Scientist: How does a small protein hold on to a patch of beta strands where greasy side chains lie among lysines and polar groups? That is the problem posed by this site on the single-stranded DNA-binding protein from Erysipelotrichaceae.

The target sequence is MNLFCVVGEIEQKPELKETANGLKVAEVTLKVQRPFVNSEGYYDYDYIPIEMWRGAAETLCAVAEHGTWISAKGRISTRNHEKDGRTYINPVFIAENVKYLK

The starting minibinder is SNDYILLMGGPHNLRILRQFKEFLEEQLAEVEADIAEADDDDELDDLKAEARFLREVIATVKAVIKKAEAEEEDS

Predicted starting complex, target first:
């Protein structure tokens, strides 16, 4: 079973893109607070890129703003990238279900 | 070891954690409805596995919320 669940703040308004095959896609970075304060008394954050496709991508671009809270459930996939004769394998968090929180 | 990743904020953000729990409960209800309507054995097995892991995630989030609520009452 391949499943992730996340809750966090949208860092920046996403841009809707389209593949060569006409599929809608968008990416958003979620700001997720770490559970501990740092030495200066502030919380640190992890920045988690989340990818959405088709209708989910369109809804994201229509409703999301900086600071919008979302919950997401989805799958972790991979994407290969070749550069200078080397293959890089990167995880991709693909959200399948999303709720915009109040 | 579990086959899921859970990313959530610290326990101090109870308003958000409660909404996250509600979202997960809604997701579980949808999966359970899909189980009731599934005609394909492979689809059914996938749905049952997802329901099982959603229940585990919900239990984890509930425990975090409960601990955070107890800590607020002690202040």
């Amino acid at each position: 079973m391949n499943l992730f669940c996340v809750v966090g703040e949208i860092e920046q308004k996403p841009e809707l893109k389209e593949t060569a095959n006409g599929l809608k896609v968008a990416e958003v970075t979620l700001k997720v607070q770490r559970p501990f304060v740092n030495s200066e008394g502030y919380y640190d954050y992890d920045y988690i890129p989340i990818e959405m496709w088709r209708g989910a991508a369109e809804t994201l671009c229509a409703v999301a703003e900086h600071g919008t809270w979302i919950s997401a459930k989805g799958r972790i996939s991979t994407r290969n990238h070749e550069k200078d004769g080397r293959t890089y394998i990167n995880p991709v968090f693909i959200a399948e279900n999303v709720k915009y929180l109040k | 070891s579990n086959d899921y990743i859970l990313l959530m904020g610290g326990p101090h953000n109870l308003r958000i954690l409660r909404q996250f729990k509600e979202f997960l409960e809604e997701q579980l209800a949808e999966v359970e409805a899909d189980i009731a309507e599934a005609d394909d054995d492979d689809e059914l097995d996938d749905l049952k596995a997802e329901a099982r892991f959603l229940r585990e995630v919900i239990a984890t989030v509930k425990a975090v919320i409960k601990k955070a609520e107890a800590e607020e009452e002690d202040s």

Colleague: It has to cover the greasy parts without stranding polar groups away from water. Every structure and outcome here is computed, and none is measured. All mutations are in the binder, and each design is compared with the parent sequence, meaning the best so far.

Scientist: Is the Phe20→Val version predicted to be a better binder than the starting sequence?

Colleague: No, a far poorer one. Phe20, in the first helix, lies against the target's Cys5, Val6, Val7 and Ser71. Valine reaches only Val7, and binder Leu24 also loses target Cys5. The smaller side chain probably leaves this largely hydrophobic patch underfilled.

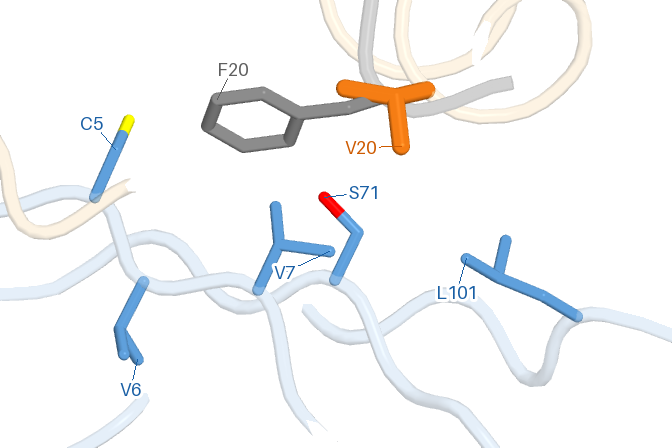
Phe20→Val near target Cys5, Val6, Val7 and Ser71, with the old side chain gray, the new one orange and target residues blue. Throughout, dashed lines are the polar contacts of just the one model drawn; the description keeps to bonds found in a majority of the models.

Scientist: Which way does predicted affinity move with Gln19→Ser + Phe23→Met + Phe53→Lys + Leu54→Ser?

Colleague: Steeply downward, with no reliable placement of the binder. In the parent, Phe23 spans the target's Ser71 to Lys73 and Asn97 to Lys99, Gln19 meets target Leu101 and Lys102, and Phe53 covers target Met1 and Leu3. Losing both rings could be costly, but the mutations cannot be judged separately.

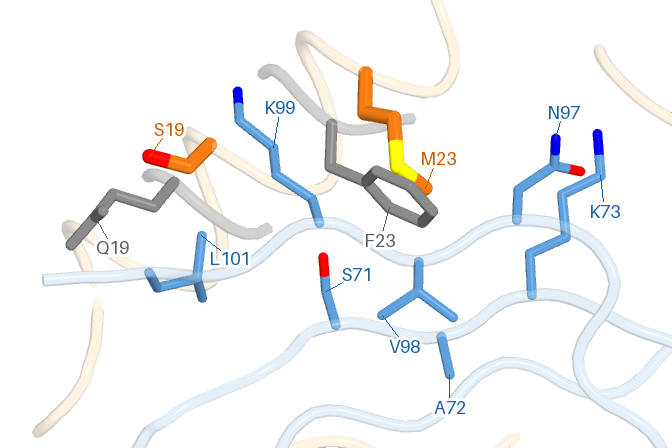
Phe23→Met and Gln19→Ser, with target Ser71, Lys73, Lys99 and Leu101.

Scientist: Is Asp3→Asn + Glu50→Val + Phe53→Trp + Leu54→Phe expected to bind worse?

Colleague: Yes, worse. In the second helix, Trp53 and Phe54 make broader contact, both reaching target Cys5. However, Val50 gives up the salt bridge to target Lys73, and Asn3 loses a hydrogen bond to target Met1. The extra bulk may not repay the lost polar contacts.

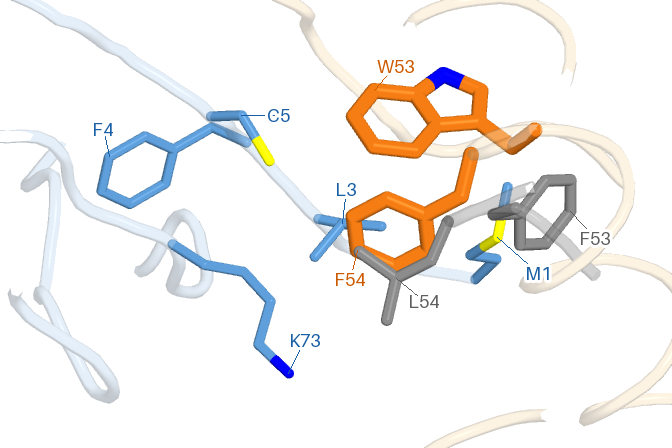
Phe53→Trp and Leu54→Phe beside target Met1, Leu3, Cys5 and Lys73.

Scientist: Does Asp3→Asn alone make a better binder in the predictions?

Colleague: No, they're on par, so the parent stays. Asp3, in the binder's strand, hydrogen-bonds to the backbone of target Met1, while asparagine only grazes the target's first residues. That bond seems dispensable, which points to the second-helix mutations for the previous loss.

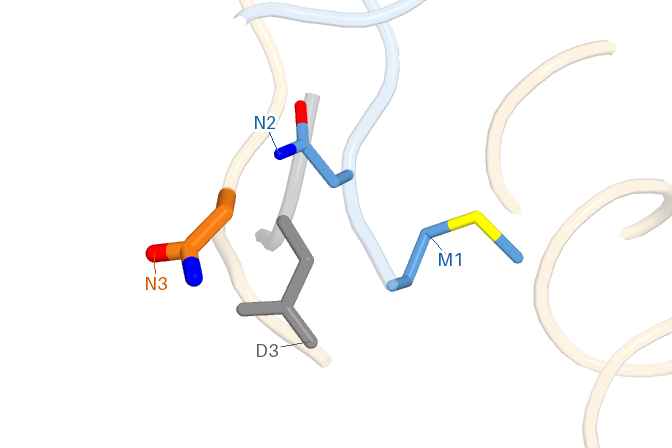
Asp3→Asn beside target Met1 and Asn2.

Scientist: Where does Phe20→Gln take the computed affinity?

Colleague: Downward. Like valine, glutamine keeps target Val7 but loses Cys5, Val6 and Ser71. A flexible, polar side chain is presumably a poor substitute for a broad hydrophobic ring.

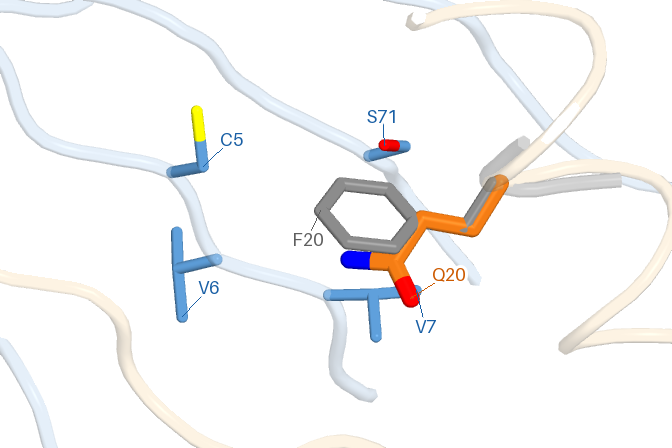
Phe20→Gln with target Cys5, Val6, Val7 and Ser71.

Scientist: Is the Gln19→Val variant predicted to bind worse?

Colleague: Yes, worse. Gln19 rests against target Leu101 and hydrogen-bonds to the backbone of Lys102. Valine keeps Leu101 and adds target Lys99, but its side chain cannot hydrogen-bond, which may explain the loss.

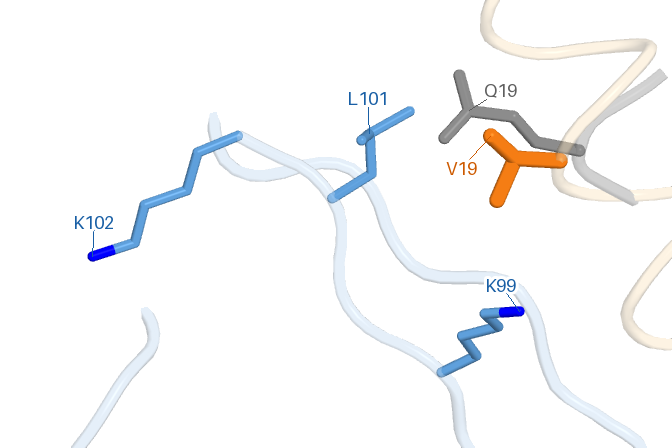
Gln19→Val near target Lys99, Leu101 and Lys102.

Scientist: Is the Tyr4→Trp version a better binder, as modelled?

Colleague: No, they're about level. Tyr4, in the strand, only brushes target Leu3, and tryptophan finds no lasting contact. There is little to lose in this pose, and the larger ring adds nothing.

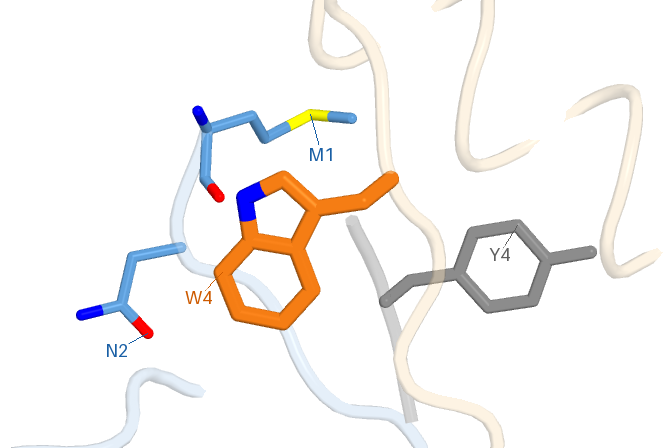
Tyr4→Trp near target Met1 and Asn2, with the old binder laid onto the new pose.

Scientist: Which direction does predicted affinity go with Tyr4→Asn + Leu6→Ala + Gln19→Arg + Phe23→His?

Colleague: Downward, and the binder shifts. His23 makes hydrogen bonds to target Ser71 and Asn97 but covers less than phenylalanine does. Arg19 loses the bond to target Lys102 and brings positive charge near target Lys99, while positions 4 and 6 lose their faint contacts. Repulsion and reduced coverage are both plausible causes.

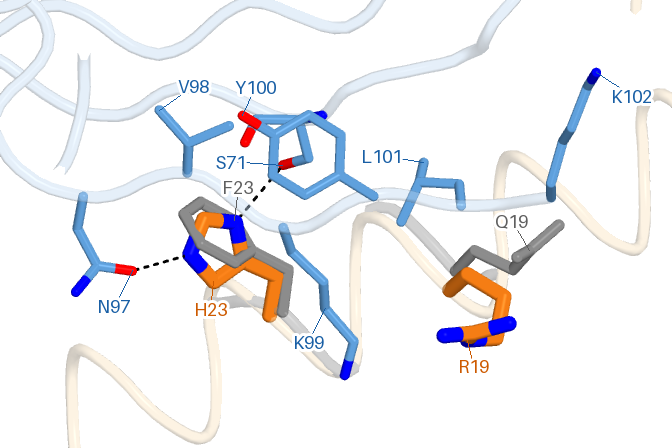
Phe23→His and Gln19→Arg with target Ser71, Asn97, Lys99 and Leu101.

Scientist: Is Gly10→Asn expected to weaken binding?

Colleague: No, to strengthen it, and this design becomes the parent. Gly10, in the loop after the strand, hardly meets target Gln33 and Pro35. Asn10 forms a backbone-to-backbone hydrogen bond with Gln33 and leans on Pro35. Binder Met8 also gains target Phe4, and Pro11 gains target Val7 and Trp69, so the whole loop seems better seated.

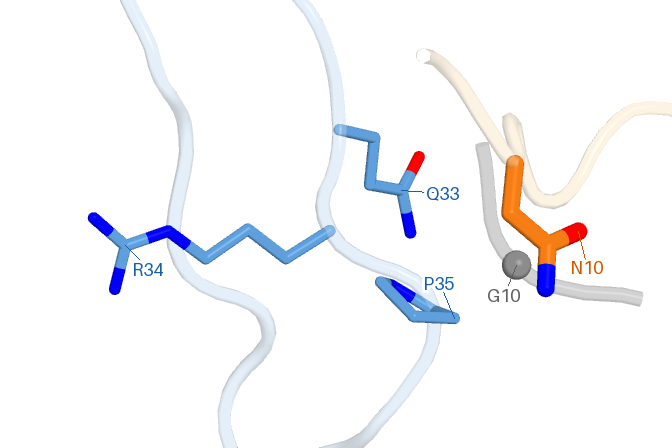
Gly10→Asn beside target Gln33, Arg34 and Pro35.

Scientist: Is Asp3→Asn + Leu7→Ile + Pro11→Ile + Val57→Ala predicted to improve on that parent?

Colleague: Yes, it's the better binder, and all four mutations carry forward. The strand pairing changes register: binder Leu6 and Met8 give up backbone bonds to target Cys5, while Asn3, Ile5 and Ile7 pair along target Leu3, Cys5 and Val7. The side chain at 7 moves from target Cys5 to Val6 and Ile48. Ile11 keeps proline's contacts, and position 57 stays off the interface. Isoleucine favors strands, which may help, but no single mutation can take the credit.

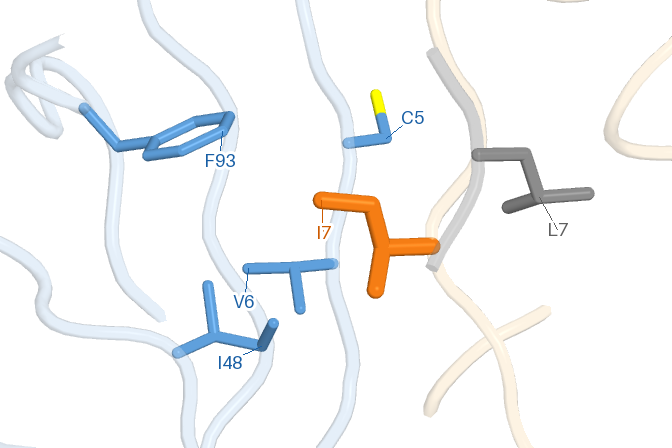
Leu7→Ile with target Cys5, Val6, Ile48 and Phe93.

Scientist: How does computed affinity respond to Phe20→Arg?

Colleague: It falls sharply, and no dependable bound arrangement emerges. In this parent the ring covers target Val6, Val7 and Ser71. Arginine would put a charge on that mostly nonpolar surface, which is probably costly.

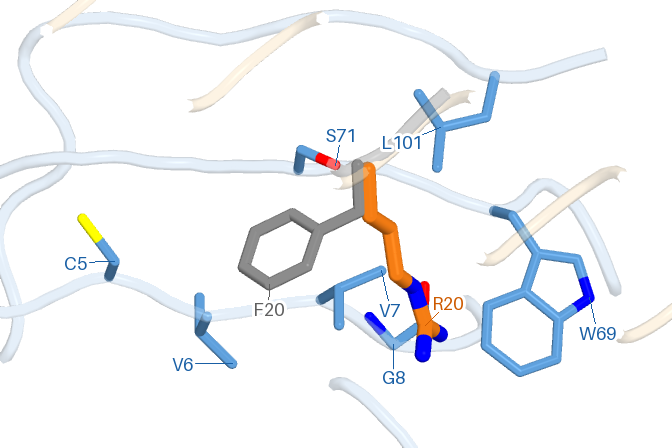
Phe20→Arg near target Val6, Val7 and Ser71, with the variant laid onto the earlier design's pose.

Scientist: Will Ile5→Met + Met8→Leu + Asn10→Ala + Phe23→Tyr bind worse, by the predictions?

Colleague: Yes, worse. Met5 keeps the strand pairing and adds target Phe4 and Phe93, and Tyr23 gains hydrogen bonds to target Lys73 and Asn97. But Ala10 loses the bonds to target Gln33, Leu8 slips from target Val7, and binder Glu22 loses its salt bridge to target Lys99. Those losses may outweigh the gains, though tyrosine's own effect is unresolved.

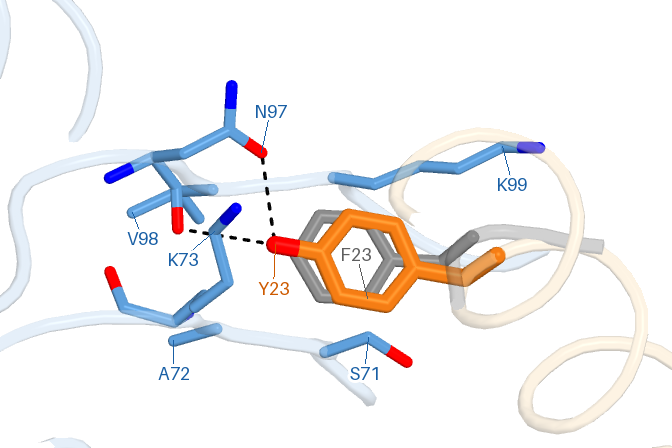
Phe23→Tyr with target Ser71, Lys73, Asn97 and Lys99.

Scientist: Is the Met8→Lys version expected to be a better binder?

Colleague: No, a much poorer one. Met8, just past the strand, sits against target Val7, whereas lysine merely skims target Val32. Binder Ile5 also loses its backbone bond to target Cys5, and Tyr4 and Leu6 lose their contacts. Losing this hydrophobic support seems to loosen the strand.

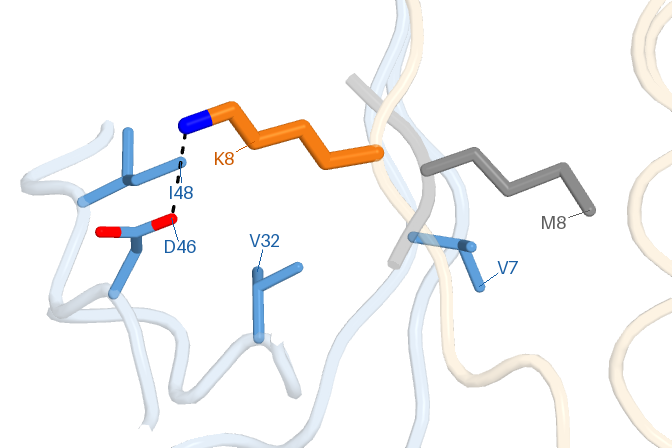
Met8→Lys near target Val7, Val32, Asp46 and Ile48.

Scientist: Which way does Tyr4→Phe move predicted affinity?

Colleague: Upward, making it the new parent. Tyr4 now rests on target Leu3, and phenylalanine reaches target Met1 as well, although binder Phe53 loses Leu3. Without the hydroxyl, the ring probably suits these greasy neighbors better. The neutral tryptophan result comes from the earlier parent, where this position scarcely meets the target.

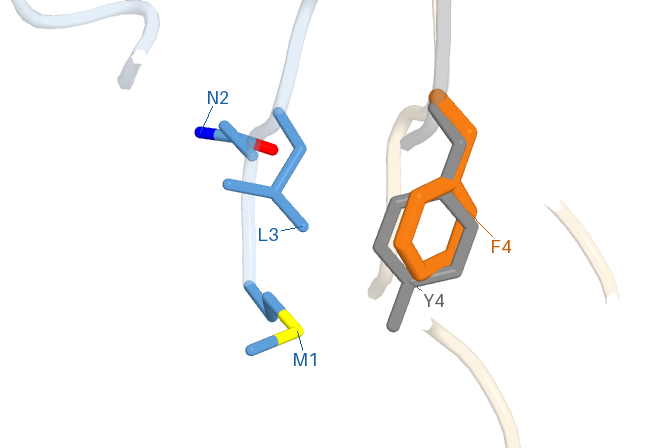
Tyr4→Phe beside target Met1, Asn2 and Leu3.

Scientist: Is Ile5→Asn + Ile7→Phe + Glu30→Ala + Leu54→Glu modelled as binding worse?

Colleague: Yes, far worse. Asn5 loses target Ile76 and its backbone bond to target Leu3, and binder Asn3 loses its bonds to the target's first residues. Phe7 stays paired, trading target Val32 for Phe93. Glu54 gains a salt bridge to target Lys73, and position 30 has little to lose. Fraying of the strand is a likely cause, though the mutation responsible is uncertain.

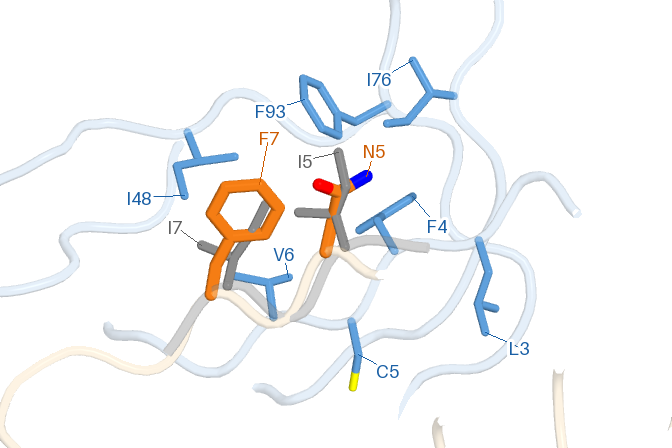
Ile7→Phe and Ile5→Asn with target Phe4, Val6, Ile48, Ile76 and Phe93.

Scientist: Does Gly9→Thr give a better predicted binder?

Colleague: No, a far poorer one. Both residues only graze target Gln33, so local contacts don't explain it. Further off, binder Asn3 loses its bonds to target Met1, Asn2 and Leu3. Glycine may allow a loop shape that keeps the strand aligned and that threonine cannot easily adopt.

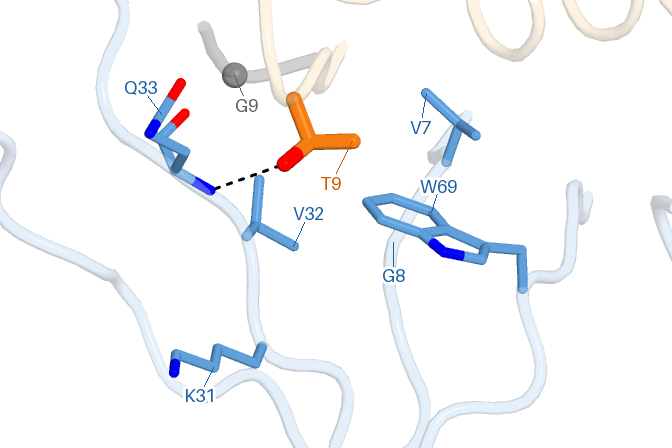
Gly9→Thr near target Val7, Val32, Gln33 and Trp69.

Scientist: Where does computed affinity go with Ser1→Met + Phe4→His + Ile11→Val + Phe53→Glu?

Colleague: Downward. His4 keeps target Leu3 but loses target Met1, Val11 keeps target Trp69 but loses Val7, and Glu53 leaves target Cys5. The binder's new methionine finds no stable partner, and Asn3 again comes unpaired. Thinner hydrophobic contact in several places may add up.

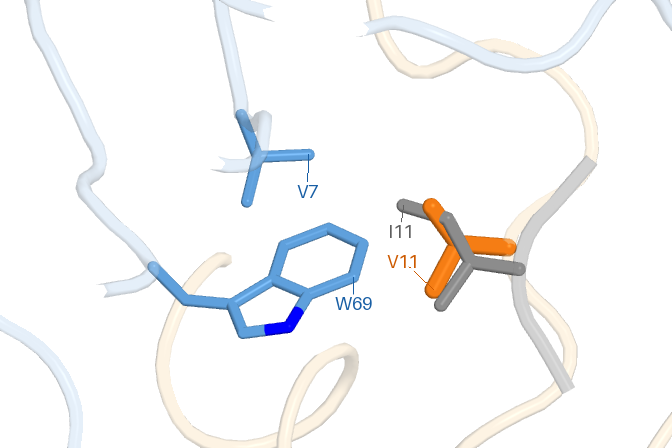
Ile11→Val beside target Val7 and Trp69.

Scientist: Is Asn2→Arg + Leu6→Phe + Gly9→Met + Glu30→Lys predicted to bind worse?

Colleague: Yes, much worse. Arg2 loses the hydrogen bond to target Met1, Phe6 loses target Cys5, and Lys30 makes no lasting contact. Met9 only brushes target Gln33, and binder Asn3 comes unpaired, as with threonine at 9. That fits a need for glycine, though the other mutations could contribute.

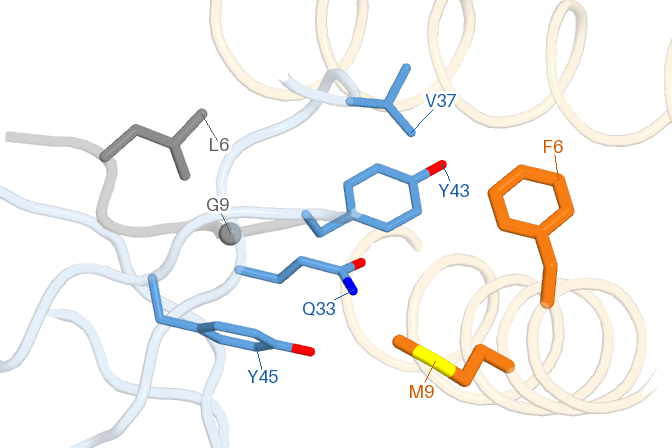
Leu6→Phe and Gly9→Met with target Gln33, Val37, Tyr43 and Tyr45, the old binder laid onto the new pose.

Scientist: Which design comes out best overall?

Colleague: The one carrying Asp3→Asn + Tyr4→Phe + Leu7→Ile + Gly10→Asn + Pro11→Ile + Val57→Ala. It is predicted to bind far better than the start, with a confidently modelled interface.

Its sequence is SNNFILIMGNIHNLRILRQFKEFLEEQLAEVEADIAEADDDDELDDLKAEARFLREAIATVKAVIKKAEAEEEDS

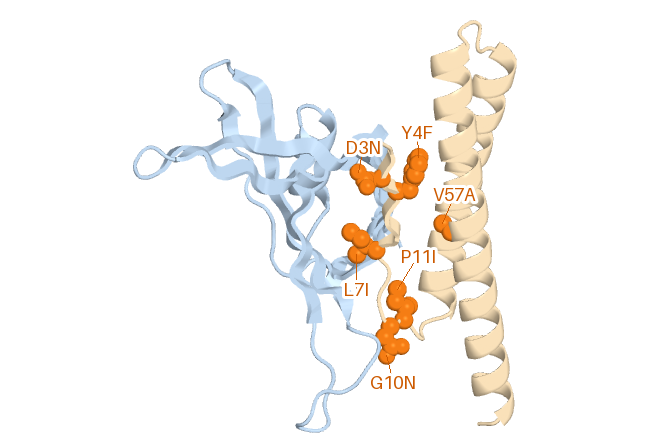
The final complex, with the target pale blue, the binder pale orange and side chains that differ from the start as orange spheres.

Scientist: So what does this target want from a binder?

Colleague: The predictions favor a binder strand paired backbone to backbone with target Met1 through Val7, using Asn3, Ile5 and Ile7. Its side chains are largely hydrophobic, with Phe4 over target Met1 and Leu3, Ile5 against Ile76, and Ile7 against Val6, Val32 and Ile48. In the following loop they favor Met8 on target Val7, glycine at 9, Asn10 bonded to target Gln33, and a hydrophobic residue at 11 reaching target Val7 and Trp69.

On the first helix, they favor phenylalanine at 20 and a glutamine at 19 that reaches the backbone of target Lys102. Phe23 and Phe53 look worth keeping, though neither is mutated alone. The best design also retains salt bridges from Glu22 and Glu26 to target Lys99, and from Glu50 to target Lys73.

The predictions disfavor small, polar or charged replacements at 20, lysine at 8, a side chain at 9, and changes that unpair the start of the strand. Extra bulk or a new polar bond tends not to rescue a design that gives up established contacts.